# Mutations in a minibinder directed at ribonuclease VapC

The binder covers a surface of the bacterial ribonuclease VapC where strands and neighbouring helices present hydrophobic side chains, bordered by acidic residues and accessible backbone groups. It is a helical minibinder of 66 residues, and it meets this surface with its second and third helices and the loop between them. All structures here are predictions, and the effect of each mutation is inferred from a computed assessment of the interface, not from measurement.

Target sequence: MQTIQVLIDSDALVARFYPKDPHHQRVLELFSQLEEEEQTLVTTSLVVVEVATVLSHRSGQDIVRAFLDRIDEAELSIIHIDVAFQQQALQIFREQAARGTSVTDCANVAMMRRFAIPQIFSFDKVYPKHFELQAIT

Starting binder sequence: MSFEEFYRELERLFREGRFRAIREAFKNFFRYLQEKYGFSDEFVEKLVKYEKLRRLFRKLIAEALQ

The predicted pose of the binder on its target:
């Protein structure tokens, strides 16, 4: 079946690029497995913005530059959020009641629903708990 | 640009050893696909094909640089 198989969330990418993240080694192993299995992986433009911001705060600009260099080398397929899709994400955000859920999370939910993406690469429990979506951990 | 035309361009660039240009070509083609097909089922179809092709050329380039 030809489909997008995994959406990559911000926390997985932060863990990949921040060696002190408690999930760092696990994330490296999982990314390696997904690439060997030739899984179709995507992320979103909102995730990229969030990762860059978090890496800047936690580690500083050297790691941010390394992350952005990986983006420039086309290592990630980034689906760019347009205005219409942003409105869908904001509507989900407006309707949900879970404290701490971000607009980026809601954009991920909208993306997974739109394209029937079966799994999200995330450690955040909001996806299985509040949105009935499967997570890879 | 069609996938056939894109593939032909990639082959030409690969034979010329222009690997950075291949990376730029993939970035430009992804942008084109998303602009053309939006958030449609056709976009997903094209994206899966795009990713297979990107993996192929990544392997070819890595092998050539050994």
């Amino acid at each position: 079946m030809q489909t997008i198989q995994v959406l990559i969330d911000s926390d997985a990418l932060v863990a990949r690029f921040y060696p002190k993240d408690p999930h760092h080694q696990r994330v490296l192993e999982l990314f390696s497995q997904l690439e060997e299995e030739e899984q179709t992986l995507v992320t979103t433009s909102l995730v990229v913005v969030e990762v860059a911001t978090v890496l800047s705060h936690r580690s500083g600009q050297d790691i941010v530059r390394a992350f952005l260099d990986r983006i420039d080398e086309a290592e990630l397929s980034i689906i760019h959020i347009d205005v219409a899709f942003q409105q869908q994400a904001l509507q989900i955000f407006r309707e949900q009641a879970a404290r701490g859920t971000s607009v980026t999370d809601c954009a991920n939910v909208a993306m997974m629903r739109r394209f029937a993406i079966p799994q999200i690469f995330s450690f955040d429990k909001v996806y299985p708990k509040h949105f009935e979506l499967q997570a890879i951990t | 640009m069609s996938f056939e035309e894109f593939y032909r361009e990639l082959e030409r660039l690969f034979r010329e050893g222009r690997f950075r240009a291949i990376r730029e070509a993939f970035k430009n083609f992804f942008r084109y696909l998303q602009e053309k097909y939006g958030f449609s089922d056709e976009f997903v179809e094209k994206l899966v094909k795009y990713e297979k092709l990107r993996r192929l050329f990544r392997k070819l380039i890595a092998e050539a640089l050994q």

Each mutant is made from, and compared with, the baseline, meaning the best design up to that point.

## K27R

Binder Lys27, in helix 2, lies against target Asp72 and hydrogen-bonds to its backbone. With arginine here, the mutant is a far poorer predicted binder. It has no reliable placement on the target. The charge is unchanged, so the bulkier guanidinium group may be the difficulty.

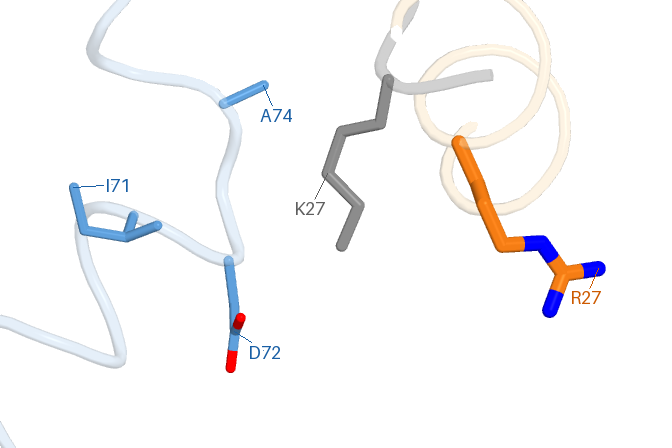
K27R overlaid on the baseline pose near target Ile71, Asp72 and Ala74, with the old side chain gray, the new one orange and target residues blue. In every panel, a dashed line is a polar contact in that particular model; the text counts only contacts that most of the models share.

## F39L and E51L

Binder Phe39, in the loop, contacts target Ile79, Asp82, Phe85, Met111 and Phe115, and its backbone hydrogen-bonds to Arg114. Binder Glu51, in helix 3, hydrogen-bonds to target Ser77. The double leucine mutant scores far below the baseline, and its position is uncertain. Leu51 cannot reproduce the side-chain hydrogen bond, a possible cause, although the two mutations are not separated.

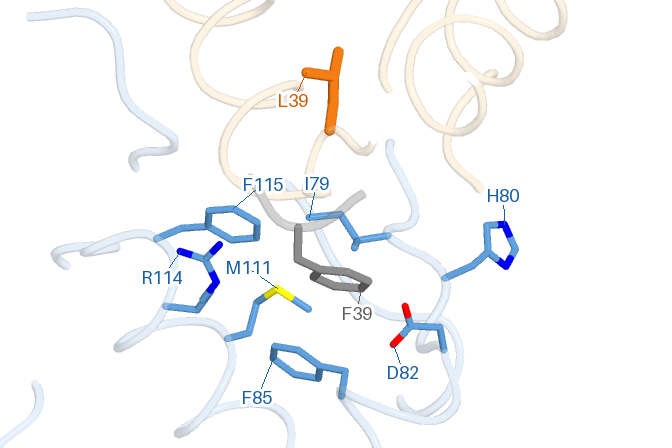
F39L overlaid on the baseline pose, with target Ile79, Phe85, Met111 and Phe115.

## R54Y

Tyrosine replaces binder Arg54, a helix 3 residue that hydrogen-bonds to the backbone of target Ala74. The mutation is predicted to weaken binding greatly. No dependable complex emerges, perhaps because a rigid, neutral ring substitutes poorly for a flexible cation beside an acidic loop.

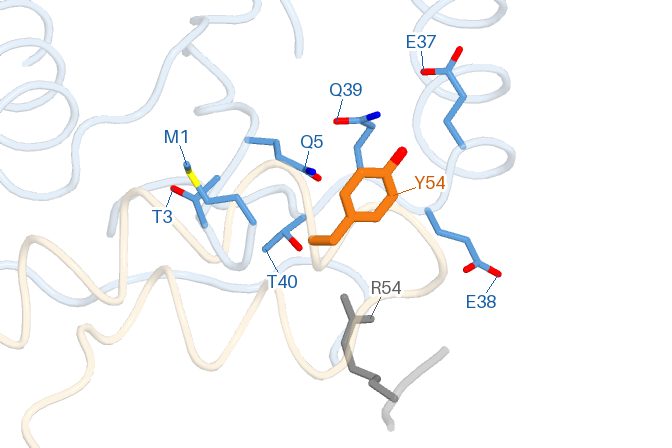
R54Y superimposed on the baseline pose, with target Glu37, Glu38, Gln39 and Thr40.

## K52T and R55N

In binder helix 3, Lys52 has no lasting target contact, whereas Arg55 rests on target Glu38 and hydrogen-bonds to the backbone of Glu38 and Gln39. The modelled interface deteriorates sharply, leaving the binding geometry unresolved. Asparagine probably lacks the reach of arginine, and both mutations remove positive charge.

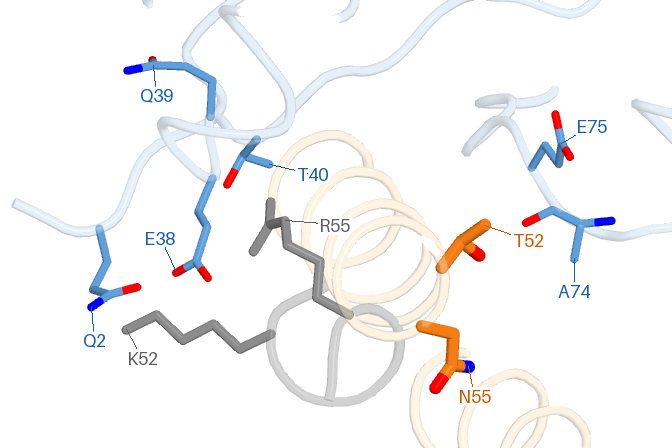
R55N and K52T on the baseline pose, with target Glu38, Gln39 and Glu75.

## R23L and F39M

Binder Arg23, in helix 2, only grazes target Glu73 and Ala74. Binder Phe39 occupies the hydrophobic patch around target Ile79 and Phe85. This mutant is a better predicted binder and becomes the baseline.

Met39 keeps the packing partners of phenylalanine and adds target Ile81, while Leu23 just brushes Ala74. The loop's backbone bond to target Arg114 disappears, but binder Asp41 now forms a salt bridge with that arginine. Binder Val44 loses contact with target Thr3. A flexible methionine may settle more easily into the patch, though R23L could also contribute.

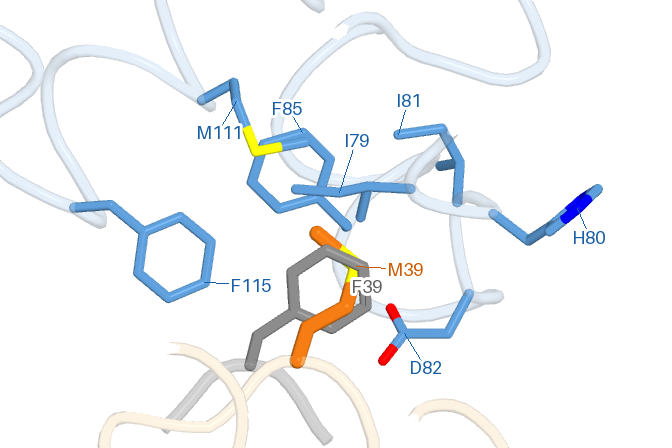
F39M among target Ile79, Ile81, Phe85, Met111 and Phe115.

## S40Y and R54A

Binder Ser40, in the loop, sits at the fringe of target Arg114 and Phe115, and binder Arg54 still bonds to the backbone of target Ala74. Together the mutations score far below the baseline. The mutant cannot be placed with confidence. Alanine's lack of charge and side-chain donors is a plausible cause, but a bulky Tyr40 may also interfere.

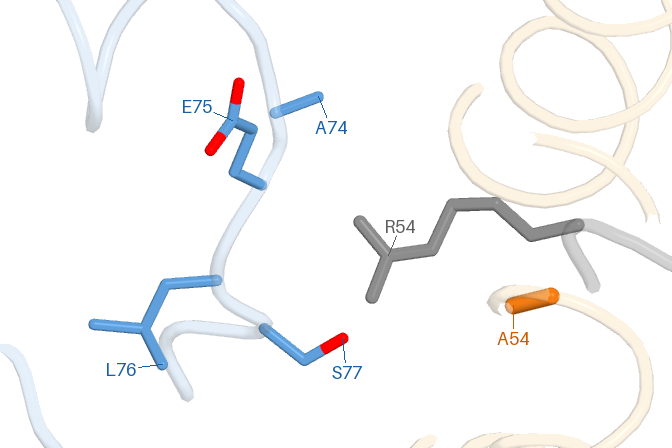
R54A overlaid on the baseline pose, beside target Ala74 through Ser77.

## V48M and R54P

Binder Val48, in helix 3, contacts target Gln2 and Thr3, while binder Arg54 reaches the backbone of target Ala74. The result is a much poorer predicted binder, with no well-defined docking arrangement. Proline removes the arginine's hydrogen bond and probably distorts the helix, so little can be concluded about Met48.

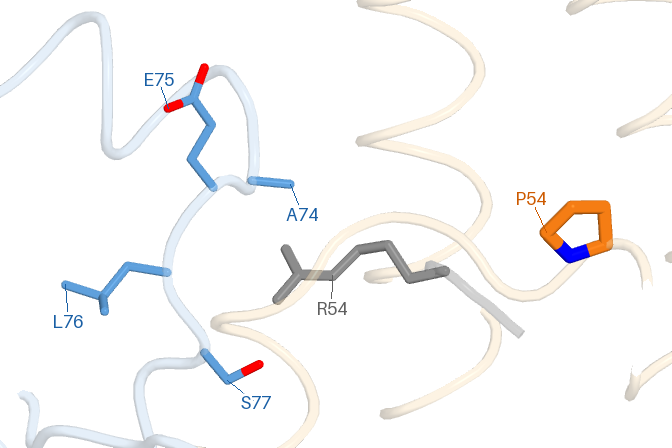
R54P superimposed on the baseline pose, with target Ala74, Glu75, Leu76 and Ser77.

## S2T and E51Q

Binder Ser2, near the amino terminus, makes no persistent target contact, and binder Glu51 hydrogen-bonds to target Ser77. The modelled interface improves, and both mutations are carried forward.

Gln51 retains the Ser77 bond, adds one to the backbone of target Leu41 and lies against target Thr40. Binder Arg58 gains a backbone bond to target Glu73, while binder Arg55 loses its bond to Glu38. An amide can both donate and accept hydrogen bonds, and it brings no negative charge to this acidic neighbourhood. E51Q is therefore the likelier contributor, although Thr2, still without a steady contact, is not tested separately.

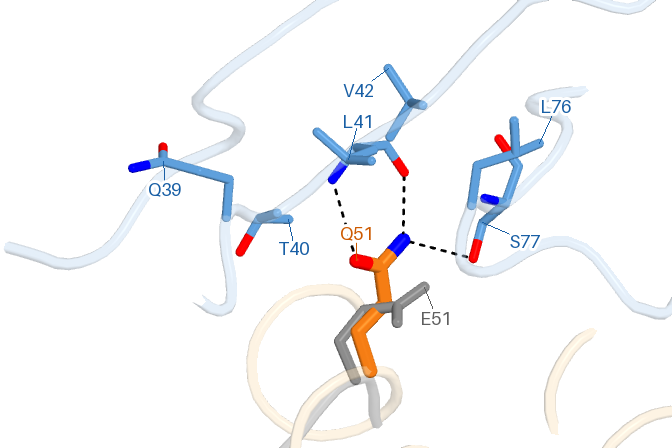
E51Q with target Thr40, Leu41, Val42 and Ser77.

## R55L and K59S

Both of these binder helix 3 residues engage target Glu38, Arg55 by packing and Lys59 by a salt bridge. Replacing them is predicted to weaken binding substantially. Leu55 still touches Glu38, but Ser59 has no stable partner. Binder Gln51 loses its hydrogen bonds and Arg58 its bond to target Glu73, although binder Lys27 gains one to the target's Asp72 backbone. Positive charge near Glu38 may help hold the whole helix in register.

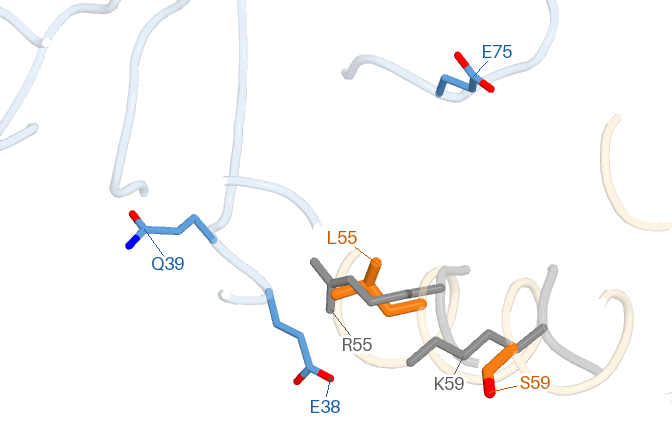
R55L and K59S with target Glu38, Gln39 and Glu75.

## M39R and R55H

Binder Met39 covers the target patch that includes Ile79, Phe85 and Met111, and binder Arg55 leans on target Glu38. The mutant scores far below the baseline. Arg39 forms a salt bridge with target Asp82 and a backbone bond to Arg114, and His55 hydrogen-bonds to Glu38. These polar gains apparently cannot compensate for the hydrophobic packing lost at position 39, though the reduced charge at position 55 may matter too.

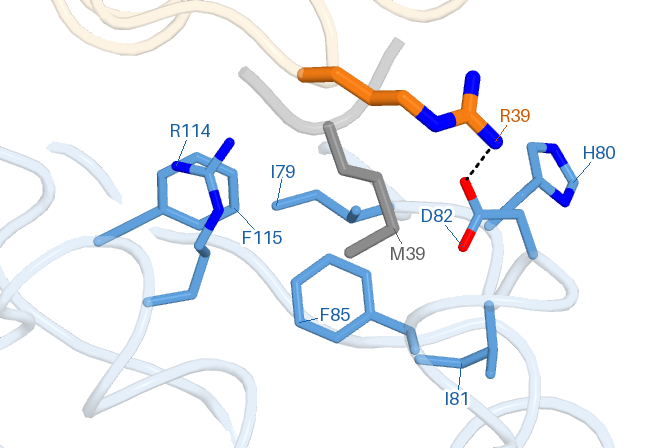
M39R with target Ile79, Asp82, Phe85 and Arg114.

## L47M and R58K

In binder helix 3, Leu47 touches target Ile4. Binder Arg58 forms a salt bridge with target Glu75 and hydrogen-bonds to the backbone of Asp72, Glu73 and Ala74. This pair gives a poorer predicted binder. Met47 extends its packing to target Val42, Ser77 and Ile79, and Lys58 keeps the salt bridge but bonds to the backbone only at Glu73. The likely cost is that lysine cannot span neighbouring carbonyls as a guanidinium group can.

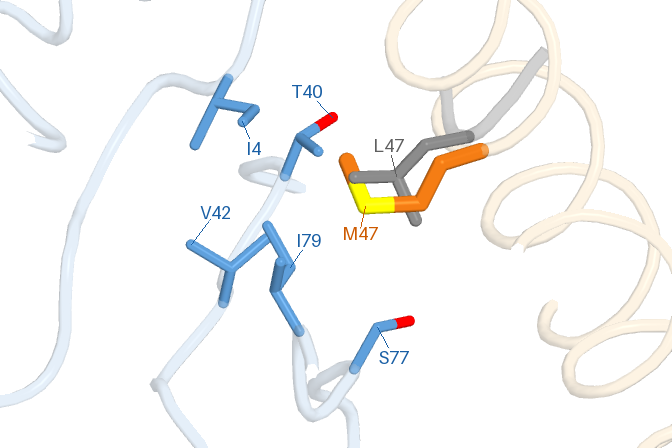
L47M with target Ile4, Val42, Ser77 and Ile79.

## S40T

Threonine adds a methyl group to binder Ser40, which makes only glancing contact with target Arg114 and Phe115. The mutation is predicted to strengthen binding and joins the baseline. Binder Thr40 is just as peripheral, so its own contacts do not explain the gain. Binder Leu47, however, shifts from target Ile4 to Val42 and Ile79, suggesting that the branched side chain adjusts the loop and the helix that follows.

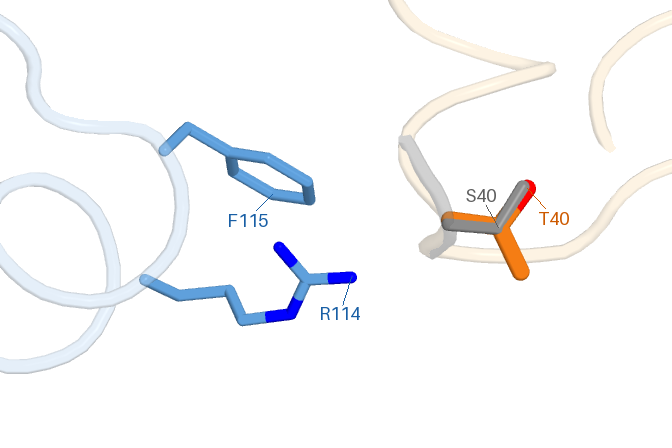
S40T beside target Arg114 and Phe115.

## D41I and F43Y

Early in helix 3, binder Asp41 pairs with target Arg114, and binder Phe43 rests on target Ile79. With both replaced, the modelled interface deteriorates severely. Ile41 exchanges the salt bridge for contact with target Phe115, while Tyr43 stays on Ile79. Among other shifts, the backbone partner of binder Gln34 changes from target His80 to Ile78, and binder Leu47 leaves Val42. Either the missing charge or the added hydroxyl could drive this rearrangement.

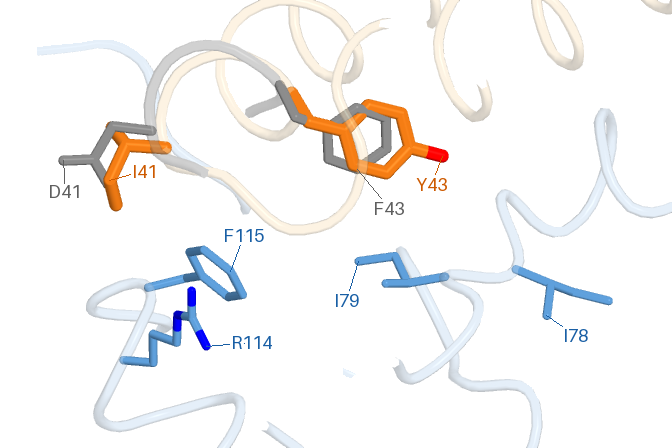
D41I and F43Y with target Ile78, Ile79, Arg114 and Phe115.

## E24R and V44A

Binder Glu24, in helix 2, has no consistent partner on the target, while binder Val44, in helix 3, contacts target Ile4 and Phe115. The mutant scores below the baseline. Ala44 touches the same residues and Arg24 remains unengaged, so the contacts offer no clear explanation. Alanine may simply fill the space less completely.

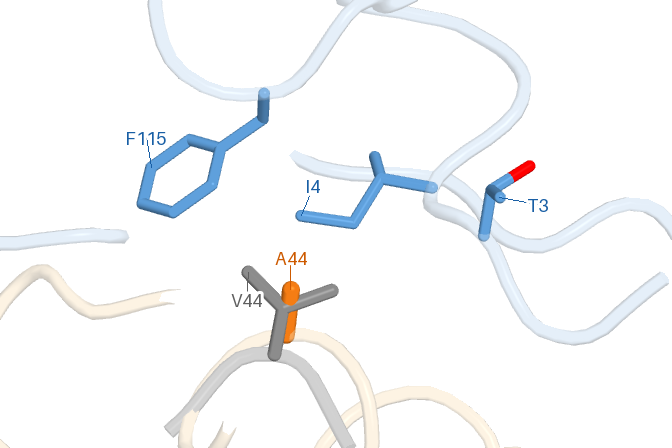
V44A with target Thr3, Ile4 and Phe115.

## E35A and M39L

Binder Glu35, in helix 2, lacks a steady target contact. Binder Met39 meets target Ile79, Ile81, Asp82, Phe85, Met111 and Phe115. The mutant scores above the baseline and replaces it. Leu39 retains only Ile79, Asp82 and Phe85, and binder Gln34 loses its packing against Ile79, so broader contact is not the explanation. Leucine may be less costly to immobilize than methionine, or alanine may stabilize helix 2.

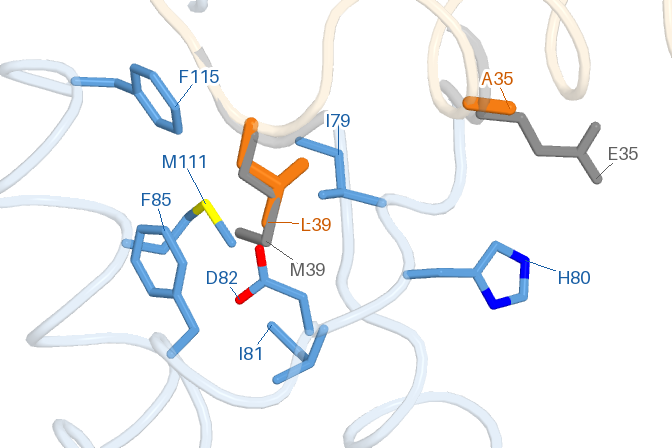
M39L and E35A with target Ile79, Asp82 and Phe85.

## D41S and L47E

Binder Asp41 supplies the salt bridge to target Arg114, and binder Leu47 lies on the target strand residues Val42 and Ile79. A far poorer predicted binder results. Ser41 has no lasting contact. Glu47 touches target Ile4 and hydrogen-bonds to Ser77, which loses its bond to binder Gln51, while binder Leu39 leaves target Ile79 and Asp82. Both the lost salt bridge and a carboxylate on a hydrophobic surface are plausible causes.

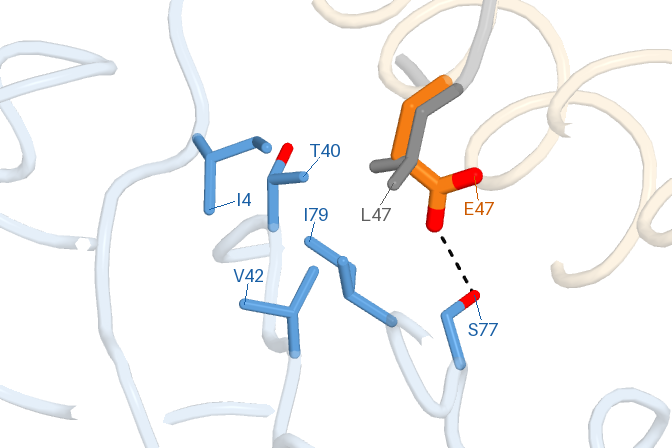
L47E with target Ile4, Val42, Ser77 and Ile79.

## The design carrying S2T, R23L, E35A, F39L, S40T and E51Q

The best design overall is the baseline established by E35A and M39L. It is a far better predicted binder than the starting sequence, and its interface is modelled with confidence.

Final binder sequence: MTFEEFYRELERLFREGRFRAILEAFKNFFRYLQAKYGLTDEFVEKLVKYQKLRRLFRKLIAEALQ

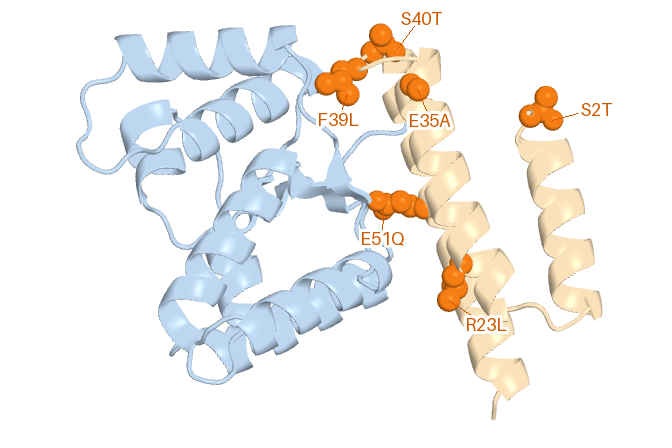
The whole final complex, with the target pale blue, the binder pale orange and side chains that differ from the start as orange spheres.

## What this VapC surface asks of a binder

The predictions favor a hydrophobic centre over the target's strands and adjoining patch, supplied by binder Phe30, Leu39, Phe43, Val44 and Leu47, with Val48 against the target's amino terminus. Methionine and leucine at position 39 both appear in improved designs. Leucine's presence in the best one suggests that the poor result of F39L with E51L arises from position 51 or from the different sequence background.

Around this centre, the predictions favor specific polar partners. Binder Gln51 links target Leu41 and Ser77, binder Gln34 bonds to the backbone of target His80, and binder Asp41 pairs with target Arg114. Long, positive side chains suit the acidic border: binder Lys27 pairs with target Asp72, Arg54 bonds to the backbone of target Leu76, Arg58 spans target Asp72 to Glu75, and Arg55 and Lys59 meet target Glu38. Threonine is preferred to serine at binder position 40.

The clearest substitutions to avoid are K27R and R54Y, each strongly disfavored on its own, and every other mutant lacking Arg54 also scores far below its baseline. Paired mutants argue, with less certainty, against charge at binder positions 39 and 47, a smaller residue at 44, a nonpolar one at 51, lysine at 58, and removal of the charges at 41, 55 and 59.